# Substitutions in a minibinder against sigma-70 region 4

The target is region 4 of a sigma-70 protein from Micromonosporaceae, and the sequence used may be a single domain. The site is a mostly helical surface where leucines, alanines and glycines lie among polar and charged residues.

Target sequence: MSRRDIFTDVAAILHPIPQPREAGDEDHEGFLEGRHQATEEQRQAEENLRLAWEEGGQDPLIGALAAARRAKEEAEQRIRELLAYGREFVQPRPYTLGDLAAAAGMSISGVRTAYGHRDADAVATATGGKPREWRAPDPDDGKAST

Starting binder, 79 residues: GDKEKTQAILDLFYAVIADPDNGKKYMNESEALAKKLKDKKMAKIVFRFLRKGRAAKSKEELVKVIKNGKMVVSMLLSQ

Structure prediction before any mutation:
């Protein structure tokens, strides 16, 4: 086996190729299409990593970590907005804290503190909706509500 | 500054992905911003993806090209 390089390895982590479980899987066309898509995505990711390095000087491992962190932050922001939506915008009753906590993978107390006015504002902008009468910011809350 | 313009370019790339029917408009706006960047390496990368996007033969291909461009620009902006 020739030596693998960092670009190939990082691309493979980002877009793993599906492995067959056993021969005779009757969904062969779906598996093959999924494998083809993953192979093409891996090839494109490797090309992107090389381009960022060759033209922009960005290390492929550091760059991939930074992009993944941005995606994580974006997903966390989306969770906060969805929690704000379910608690503050849905009529006639908000979704329960228990259901939201289970879906979001956090505690009930975590849901209570996860979102604030900025998240509700973003939801209002995105949906055109009006929140329930929003609680005034706690006057002694010198730290952010999150 | 360059960071604000680069973020605006990323937002326009997202707009192409979300609304490819108007993709040419968003790509033209992205190009105008990239021409104002002091970082010529970043500008060159943006132009590369816009050139590929304009050459796309379908909306699906356009979206794929611009998703790749968004990834590359995001990696470089994070430096």
């Amino acid at each position: 086996m020739s030596r693998r390089d960092i670009f190939t390895d990082v691309a493979a982590i980002l877009h793993p190729i599906p492995q067959p479980r056993e021969a005779g899987d009757e969904d062969h066309e779906g598996f093959l299409e999924g494998r083809h898509q993953a192979t093409e995505e891996q090839r494109q990711a490797e090309e992107n990593l090389r381009l960022a390095w060759e033209e922009g000087g960005q290390d492929p491992l550091i760059g991939a970590l930074a992009a993944a962190r941005r995606a994580k932050e974006e997903a966390e922001q989306r969770i906060r907005e969805l929690l704000a939506y379910g608690r503050e915008f849905v009529q006639p009753r908000p979704y329960t804290l228990g259901d939201l906590a289970a879906a979001a993978g956090m505690s009930i107390s975590g849901v209570r503190t996860a979102y604030g006015h900025r998240d509700a504002d973003a939801v209002a902008t995105a949906t055109g909706g009006k929140p329930r009468e929003w609680r005034a910011p706690d006057p002694d809350d010198g730290k952010a509500s999150t | 500054g360059d960071k604000e313009k680069t973020q605006a370019i990323l937002d326009l790339f997202y707009a192409v992905i979300a609304d490819p029917d108007n993709g040419k408009k968003y790509m033209n706006e992205s190009e105008a911003l990239a021409k104002k960047l002091k970082d010529k390496k970043m500008a060159k990368i943006v132009f590369r993806f816009l050139r590929k996007g304009r050459a796309a033969k379908s909306k699906e291909e356009l979206v794929k090209v611009i998703k790749n461009g968004k990834m590359v620009v995001s990696m470089l902006l994070s430096q």

All structures and effects on binding described here are a computer model's presumably reasonable estimates, not measurements.

At the start, the binder's helix 4 lays V72, M75 and L76 across a patch that includes target L49, L51, A52 and G56. From helix 3, binder R48 and F49 rest against target L51, and binder K44 forms a salt bridge with target E55. Each variant makes one substitution in the current lead, the best binder so far, and is compared with it.

## 1. I45V

Binder I45, on helix 3, rests against target E55, so what does the smaller side chain of I45V do?

It is predicted to destabilize the complex, and I45 stays. No reliable bound arrangement emerges. Valine keeps isoleucine's branching but is one carbon shorter, so it may not reach the target as well.

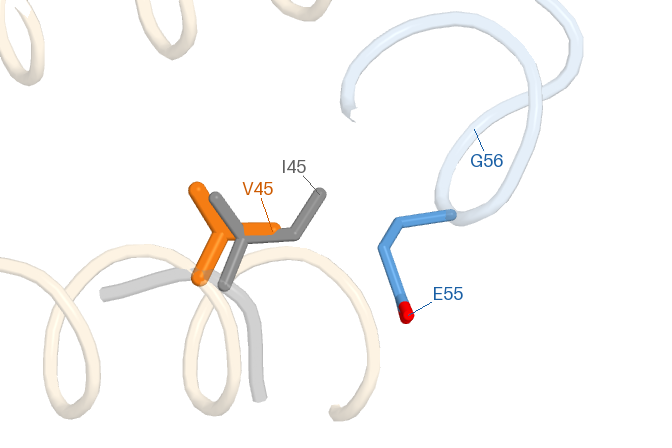
I45V beside target E55 and G56, with the old side chain in gray, the new one in orange and target residues in blue. Here and below, any dashes link polar atoms that lie close in one sampled model; the text follows the consensus of the predictions, so the two can differ.

## 2. K52H

How does K52H fare, given that this helix 3 lysine only grazes target E47?

The substitution is predicted to be harmless but brings no gain, so it is not kept. Histidine makes no lasting contact with the target, which suggests that the position is peripheral.

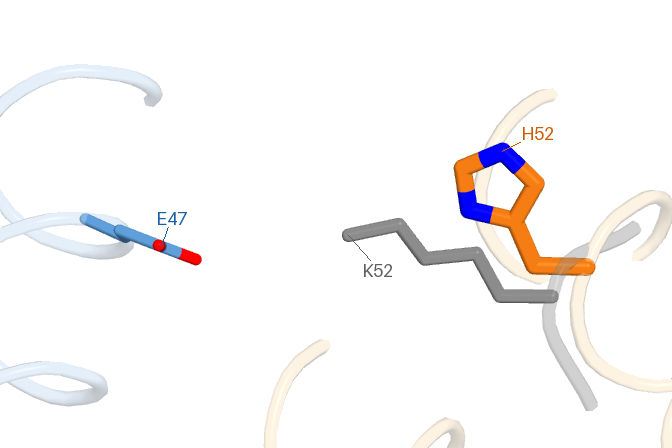
K52H shown with target E47.

## 3. L76V

Binder L76, on helix 4, sits against target A52 and G56. What follows from L76V?

The variant comes out ahead in the prediction and becomes the current lead. Valine touches the same residues. Elsewhere, binder K70 gains a salt bridge with target E74, binder M71 meets target A67, and binder S78 hydrogen-bonds to target Q58, while binder N68 loses its hydrogen bond to target Q44. A shorter side chain may let the helix settle more snugly.

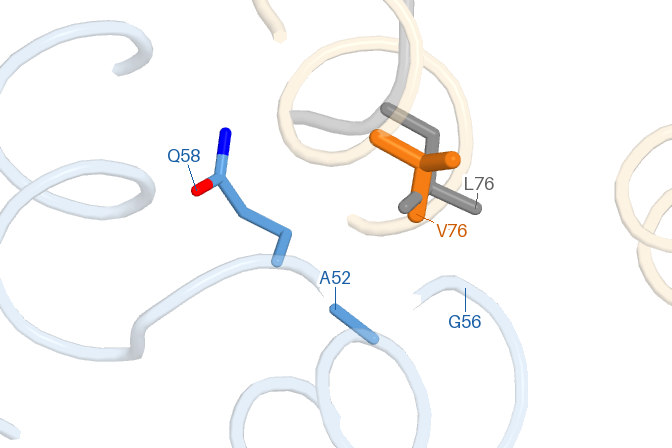
L76V with target A52, G56 and Q58.

## 4. M75R

On helix 4, binder M75 lies among target N48, L49, A52 and G63, with a backbone hydrogen bond to target Q58. What does M75R do?

It is predicted to be very harmful and is dropped. The model can no longer place the binder with confidence. Arginine probably brings too much bulk and an unpaired charge into a largely nonpolar hollow.

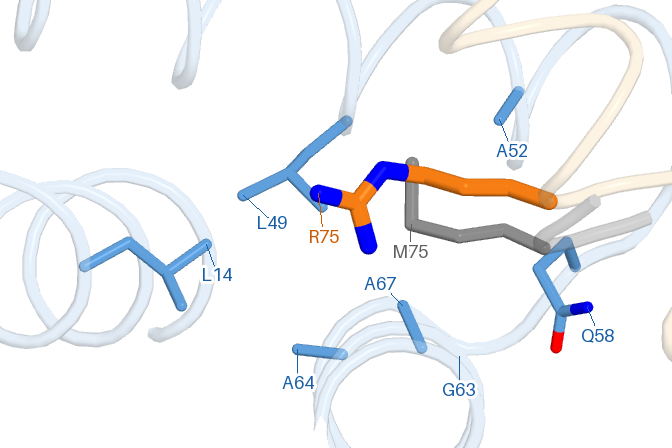
M75R amid target residues including L49, A52, Q58 and G63.

## 5. N68H

What happens with N68H, where the helix 4 asparagine touches target Q44 and hydrogen-bonds to target N48?

This variant falls far behind in the prediction, so N68 remains. How it would dock is uncertain. Histidine can form hydrogen bonds, but its larger ring may not reproduce the geometry of a small amide.

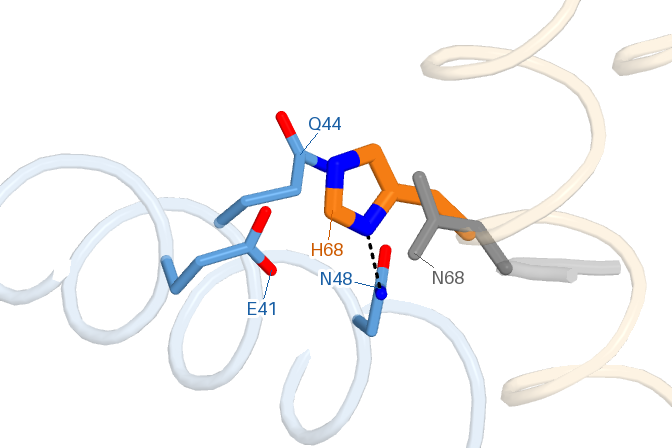
N68H near target E41, Q44 and N48.

## 6. M75A

How does M75A fare, replacing the methionine that reaches toward target L49, A52 and G63?

It is predicted to destabilize the complex greatly, and M75 is retained. No dependable docking is found. Alanine adds no charge but presumably leaves the hollow empty. Taken with M75R, this suggests a need for both nonpolar character and enough length.

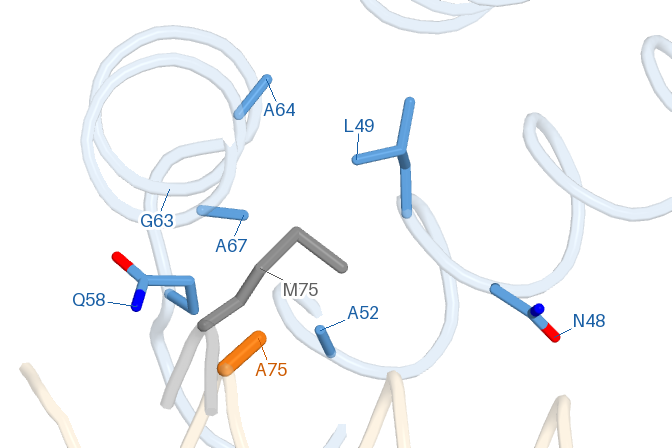
M75A with surrounding target residues, among them L49, A52, G63 and A67.

## 7. L10Y

Binder L10, on helix 1, just brushes target R70. What is the effect of L10Y?

The substitution is predicted to be helpful and is carried forward. Tyrosine lies against target R70 and E74 and hydrogen-bonds to the latter. Binder L77 also gains contact with target R70, while binder M71 leaves target A67. The ring likely offers the arginine a broad face while holding its hydroxyl within reach of the glutamate.

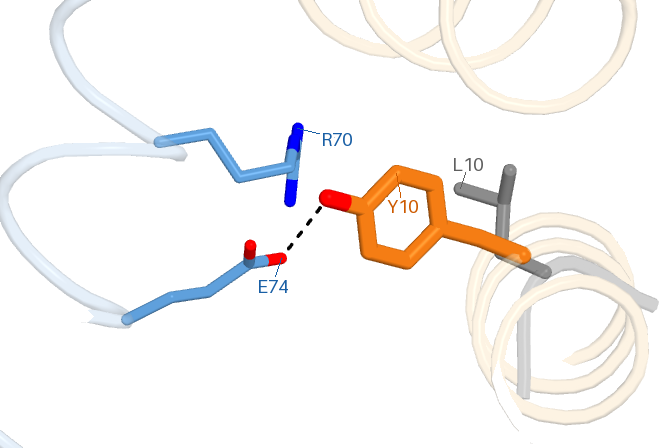
L10Y beside target R70 and E74.

## 8. N68L

In the current lead, binder N68 hydrogen-bonds to both target Q44 and N48. What does N68L do?

The prediction puts it far behind, and the lead is unchanged. The binder's placement becomes unreliable. Leucine is close to asparagine in size, but its side chain cannot hydrogen-bond. Together with N68H, this points to a preference for a compact polar group.

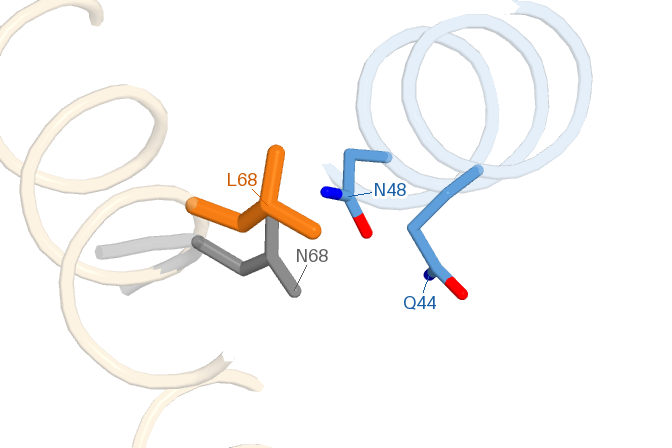
N68L with target Q44 and N48.

## 9. Q79A

The binder's last residue, Q79, touches target Q58 and hydrogen-bonds to the backbone of target G56. How does Q79A compare?

It comes out about level in the prediction, so Q79 stays. Alanine holds no steady contact with the target. The glutamine's contacts may be worth little because a chain end is mobile and water competes for exposed hydrogen bonds.

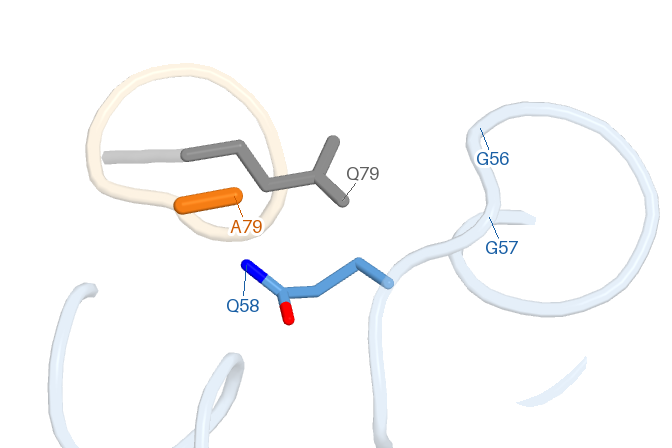
Q79A next to target G56, G57 and Q58.

## 10. V76N

What comes of V76N, where the binder's valine covers target A52 and G56?

A large destabilization of the complex is predicted, and V76 is kept. The model finds no convincing way to seat the binder. A polar amide would probably give up water here without finding good hydrogen-bond partners, a cost that neither leucine nor valine pays.

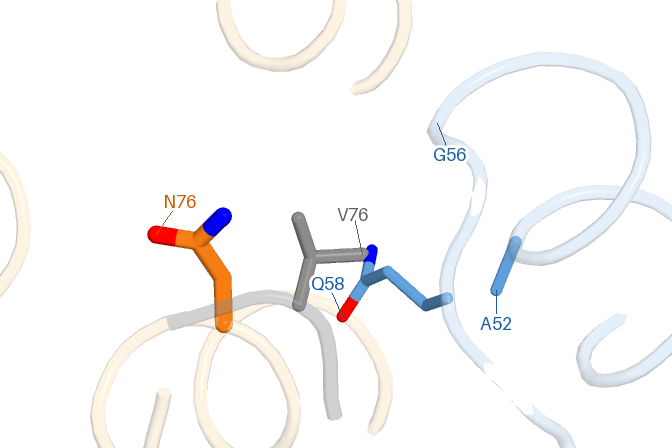
V76N with target A52, G56 and Q58.

## 11. K41Y

Binder K41, on helix 3, makes only glancing contact with target E55 and G56. What does K41Y bring?

It is predicted to be very harmful and is set aside. No trustworthy complex results, and the lysine's sparse contacts do not explain so large an effect. Its charge may attract target E55 from a distance.

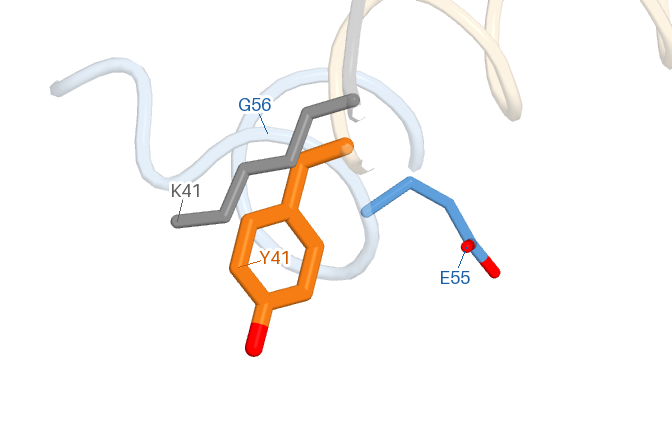
K41Y near target E55 and G56.

## 12. L77M

On helix 4, binder L77 leans on target R70, so how does L77M fare?

The substitution is predicted to stabilize the complex and joins the current lead. Methionine touches the same arginine, so the contacts alone do not explain the gain. Its flexible, unbranched chain might fit more closely along that side chain.

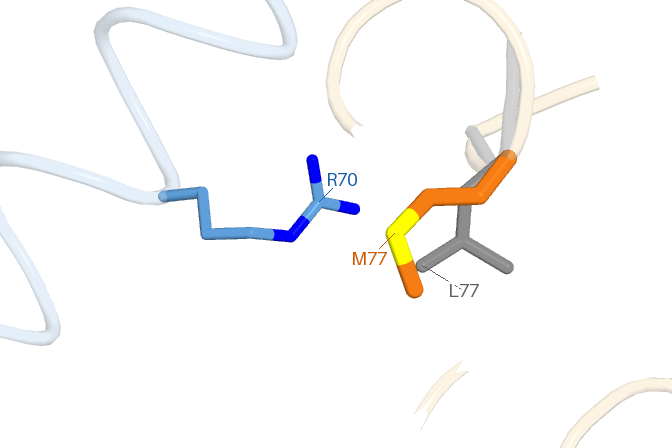
L77M beside target R70.

## 13. K41Y with M77 in place

Binder K41 still only skims target E55 and G56. What does K41Y do in the updated lead?

It comes out behind in the prediction, and K41 stays. This time tyrosine is modelled against target E55, but that contact evidently does not make up for the lysine. Both results fit a preference for positive charge near the glutamate, though the ring's bulk could also matter.

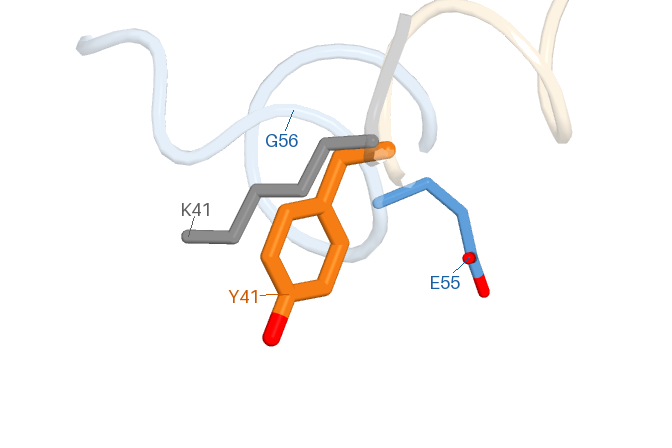
K41Y in the M77 binder, with target E55 and G56.

## 14. Y10R

Binder Y10 lies against target R70 and hydrogen-bonds to target E74. What happens with Y10R?

The substitution is predicted to be strongly harmful, so Y10 remains. Arginine forms a salt bridge with target E74 and still touches target R70, but this puts like charges close together. Binder S74 also loses its hydrogen bond to target R70. Repulsion and the loss of the ring probably outweigh the new salt bridge.

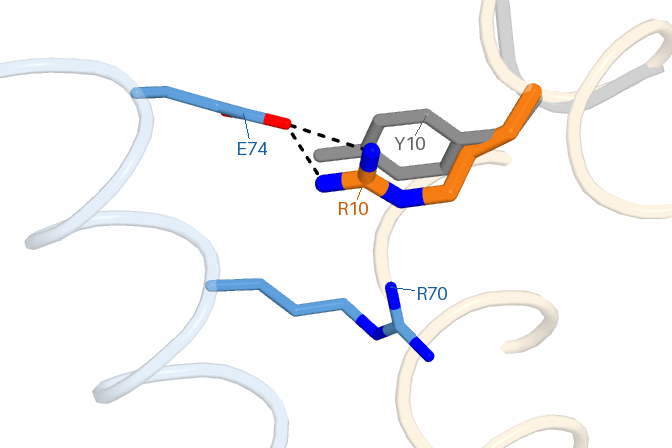
Y10R with target R70 and E74.

## 15. V72Q

What does V72Q do in the middle of helix 4, where valine nestles against target N48, L51 and A52?

The variant lands far behind in the prediction and is discarded. Its position on the target is left uncertain. Glutamine is longer and polar, and likely suits this close, mostly nonpolar contact poorly.

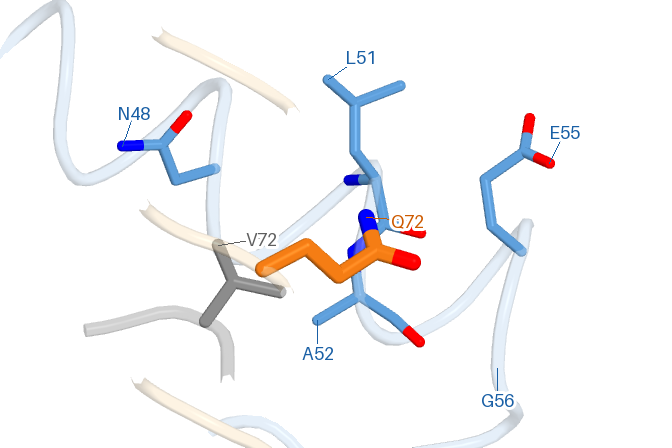
V72Q among target N48, L51, A52, E55 and G56.

## 16. S78E

Binder S78, at the end of helix 4, now has only faint contact with target Q58, A66 and R70. How does S78E compare?

It is predicted to be about neutral and is not adopted. Glutamate rests on target A66 and forms salt bridges with target R69 and R70, while binder S74 loses its hydrogen bond to target R70. The gains and the loss may cancel, especially as exposed salt bridges often contribute little.

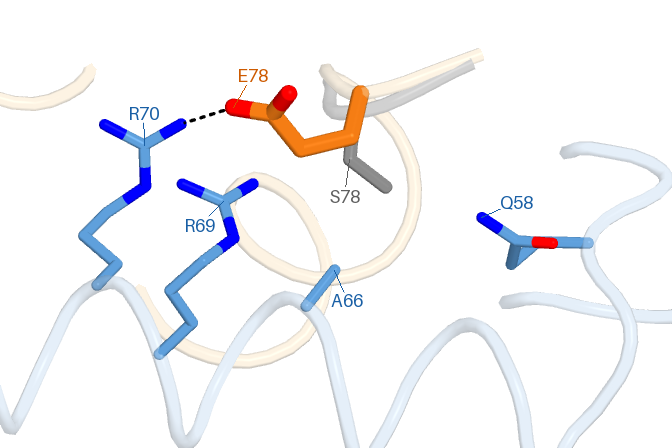
S78E with target Q58, A66, R69 and R70.

## 17. Y14K

Binder Y14, on helix 1, has no persistent contact with the target. What is the effect of Y14K?

It is predicted to stabilize the complex, and the variant becomes the current lead. Lysine forms a salt bridge with target E74, although binder N68 loses its hydrogen bond to target Q44. The gain plausibly comes from placing a complementary charge at a previously unused position.

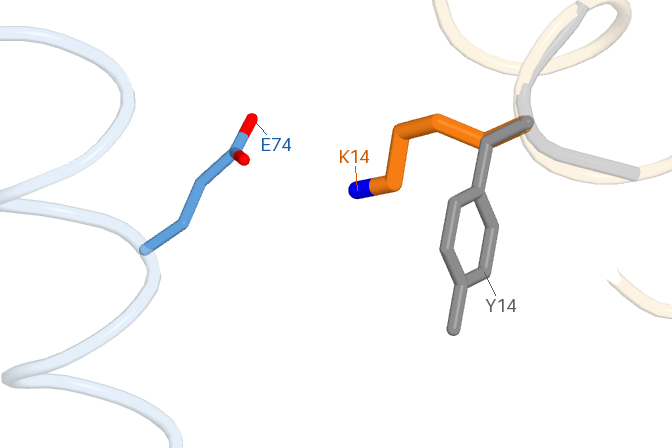
Y14K beside target E74.

## The best design

The best design carries L76V, L10Y, L77M and Y14K. It comes out far ahead of the start in the prediction, and its interface is modelled with confidence.

Final sequence: GDKEKTQAIYDLFKAVIADPDNGKKYMNESEALAKKLKDKKMAKIVFRFLRKGRAAKSKEELVKVIKNGKMVVSMVMSQ

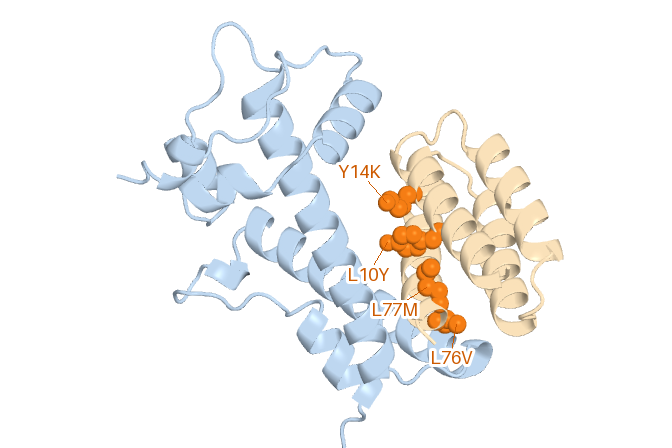
The whole final complex, with the target in pale blue, the binder in pale orange and side chains that differ from the start as orange spheres.

## What does this target want from a binder?

The predictions favor a nonpolar core on binder helix 4: valine at 72 against target L51 and A52, methionine at 75 reaching target L49 and G63, and a compact valine at 76 over target A52 and G56. Beside this core, they favor asparagine at binder position 68, hydrogen-bonded to target N48.

Around target R70 and E74, they favor tyrosine at binder position 10, methionine at 77 and lysine at 14. Near target E55, they prefer isoleucine to valine at binder position 45 and lysine to tyrosine at 41. Binder K44 and R48 also pair with that glutamate in the final model, though neither is varied. Binder positions 52, 78 and 79 tolerate the substitutions tried.

The predictions argue against putting polar or charged side chains in the binder's core, trimming M75 to alanine, replacing N68 with a bulkier or nonpolar residue, and placing a positive charge right against target R70, even when it gains a salt bridge.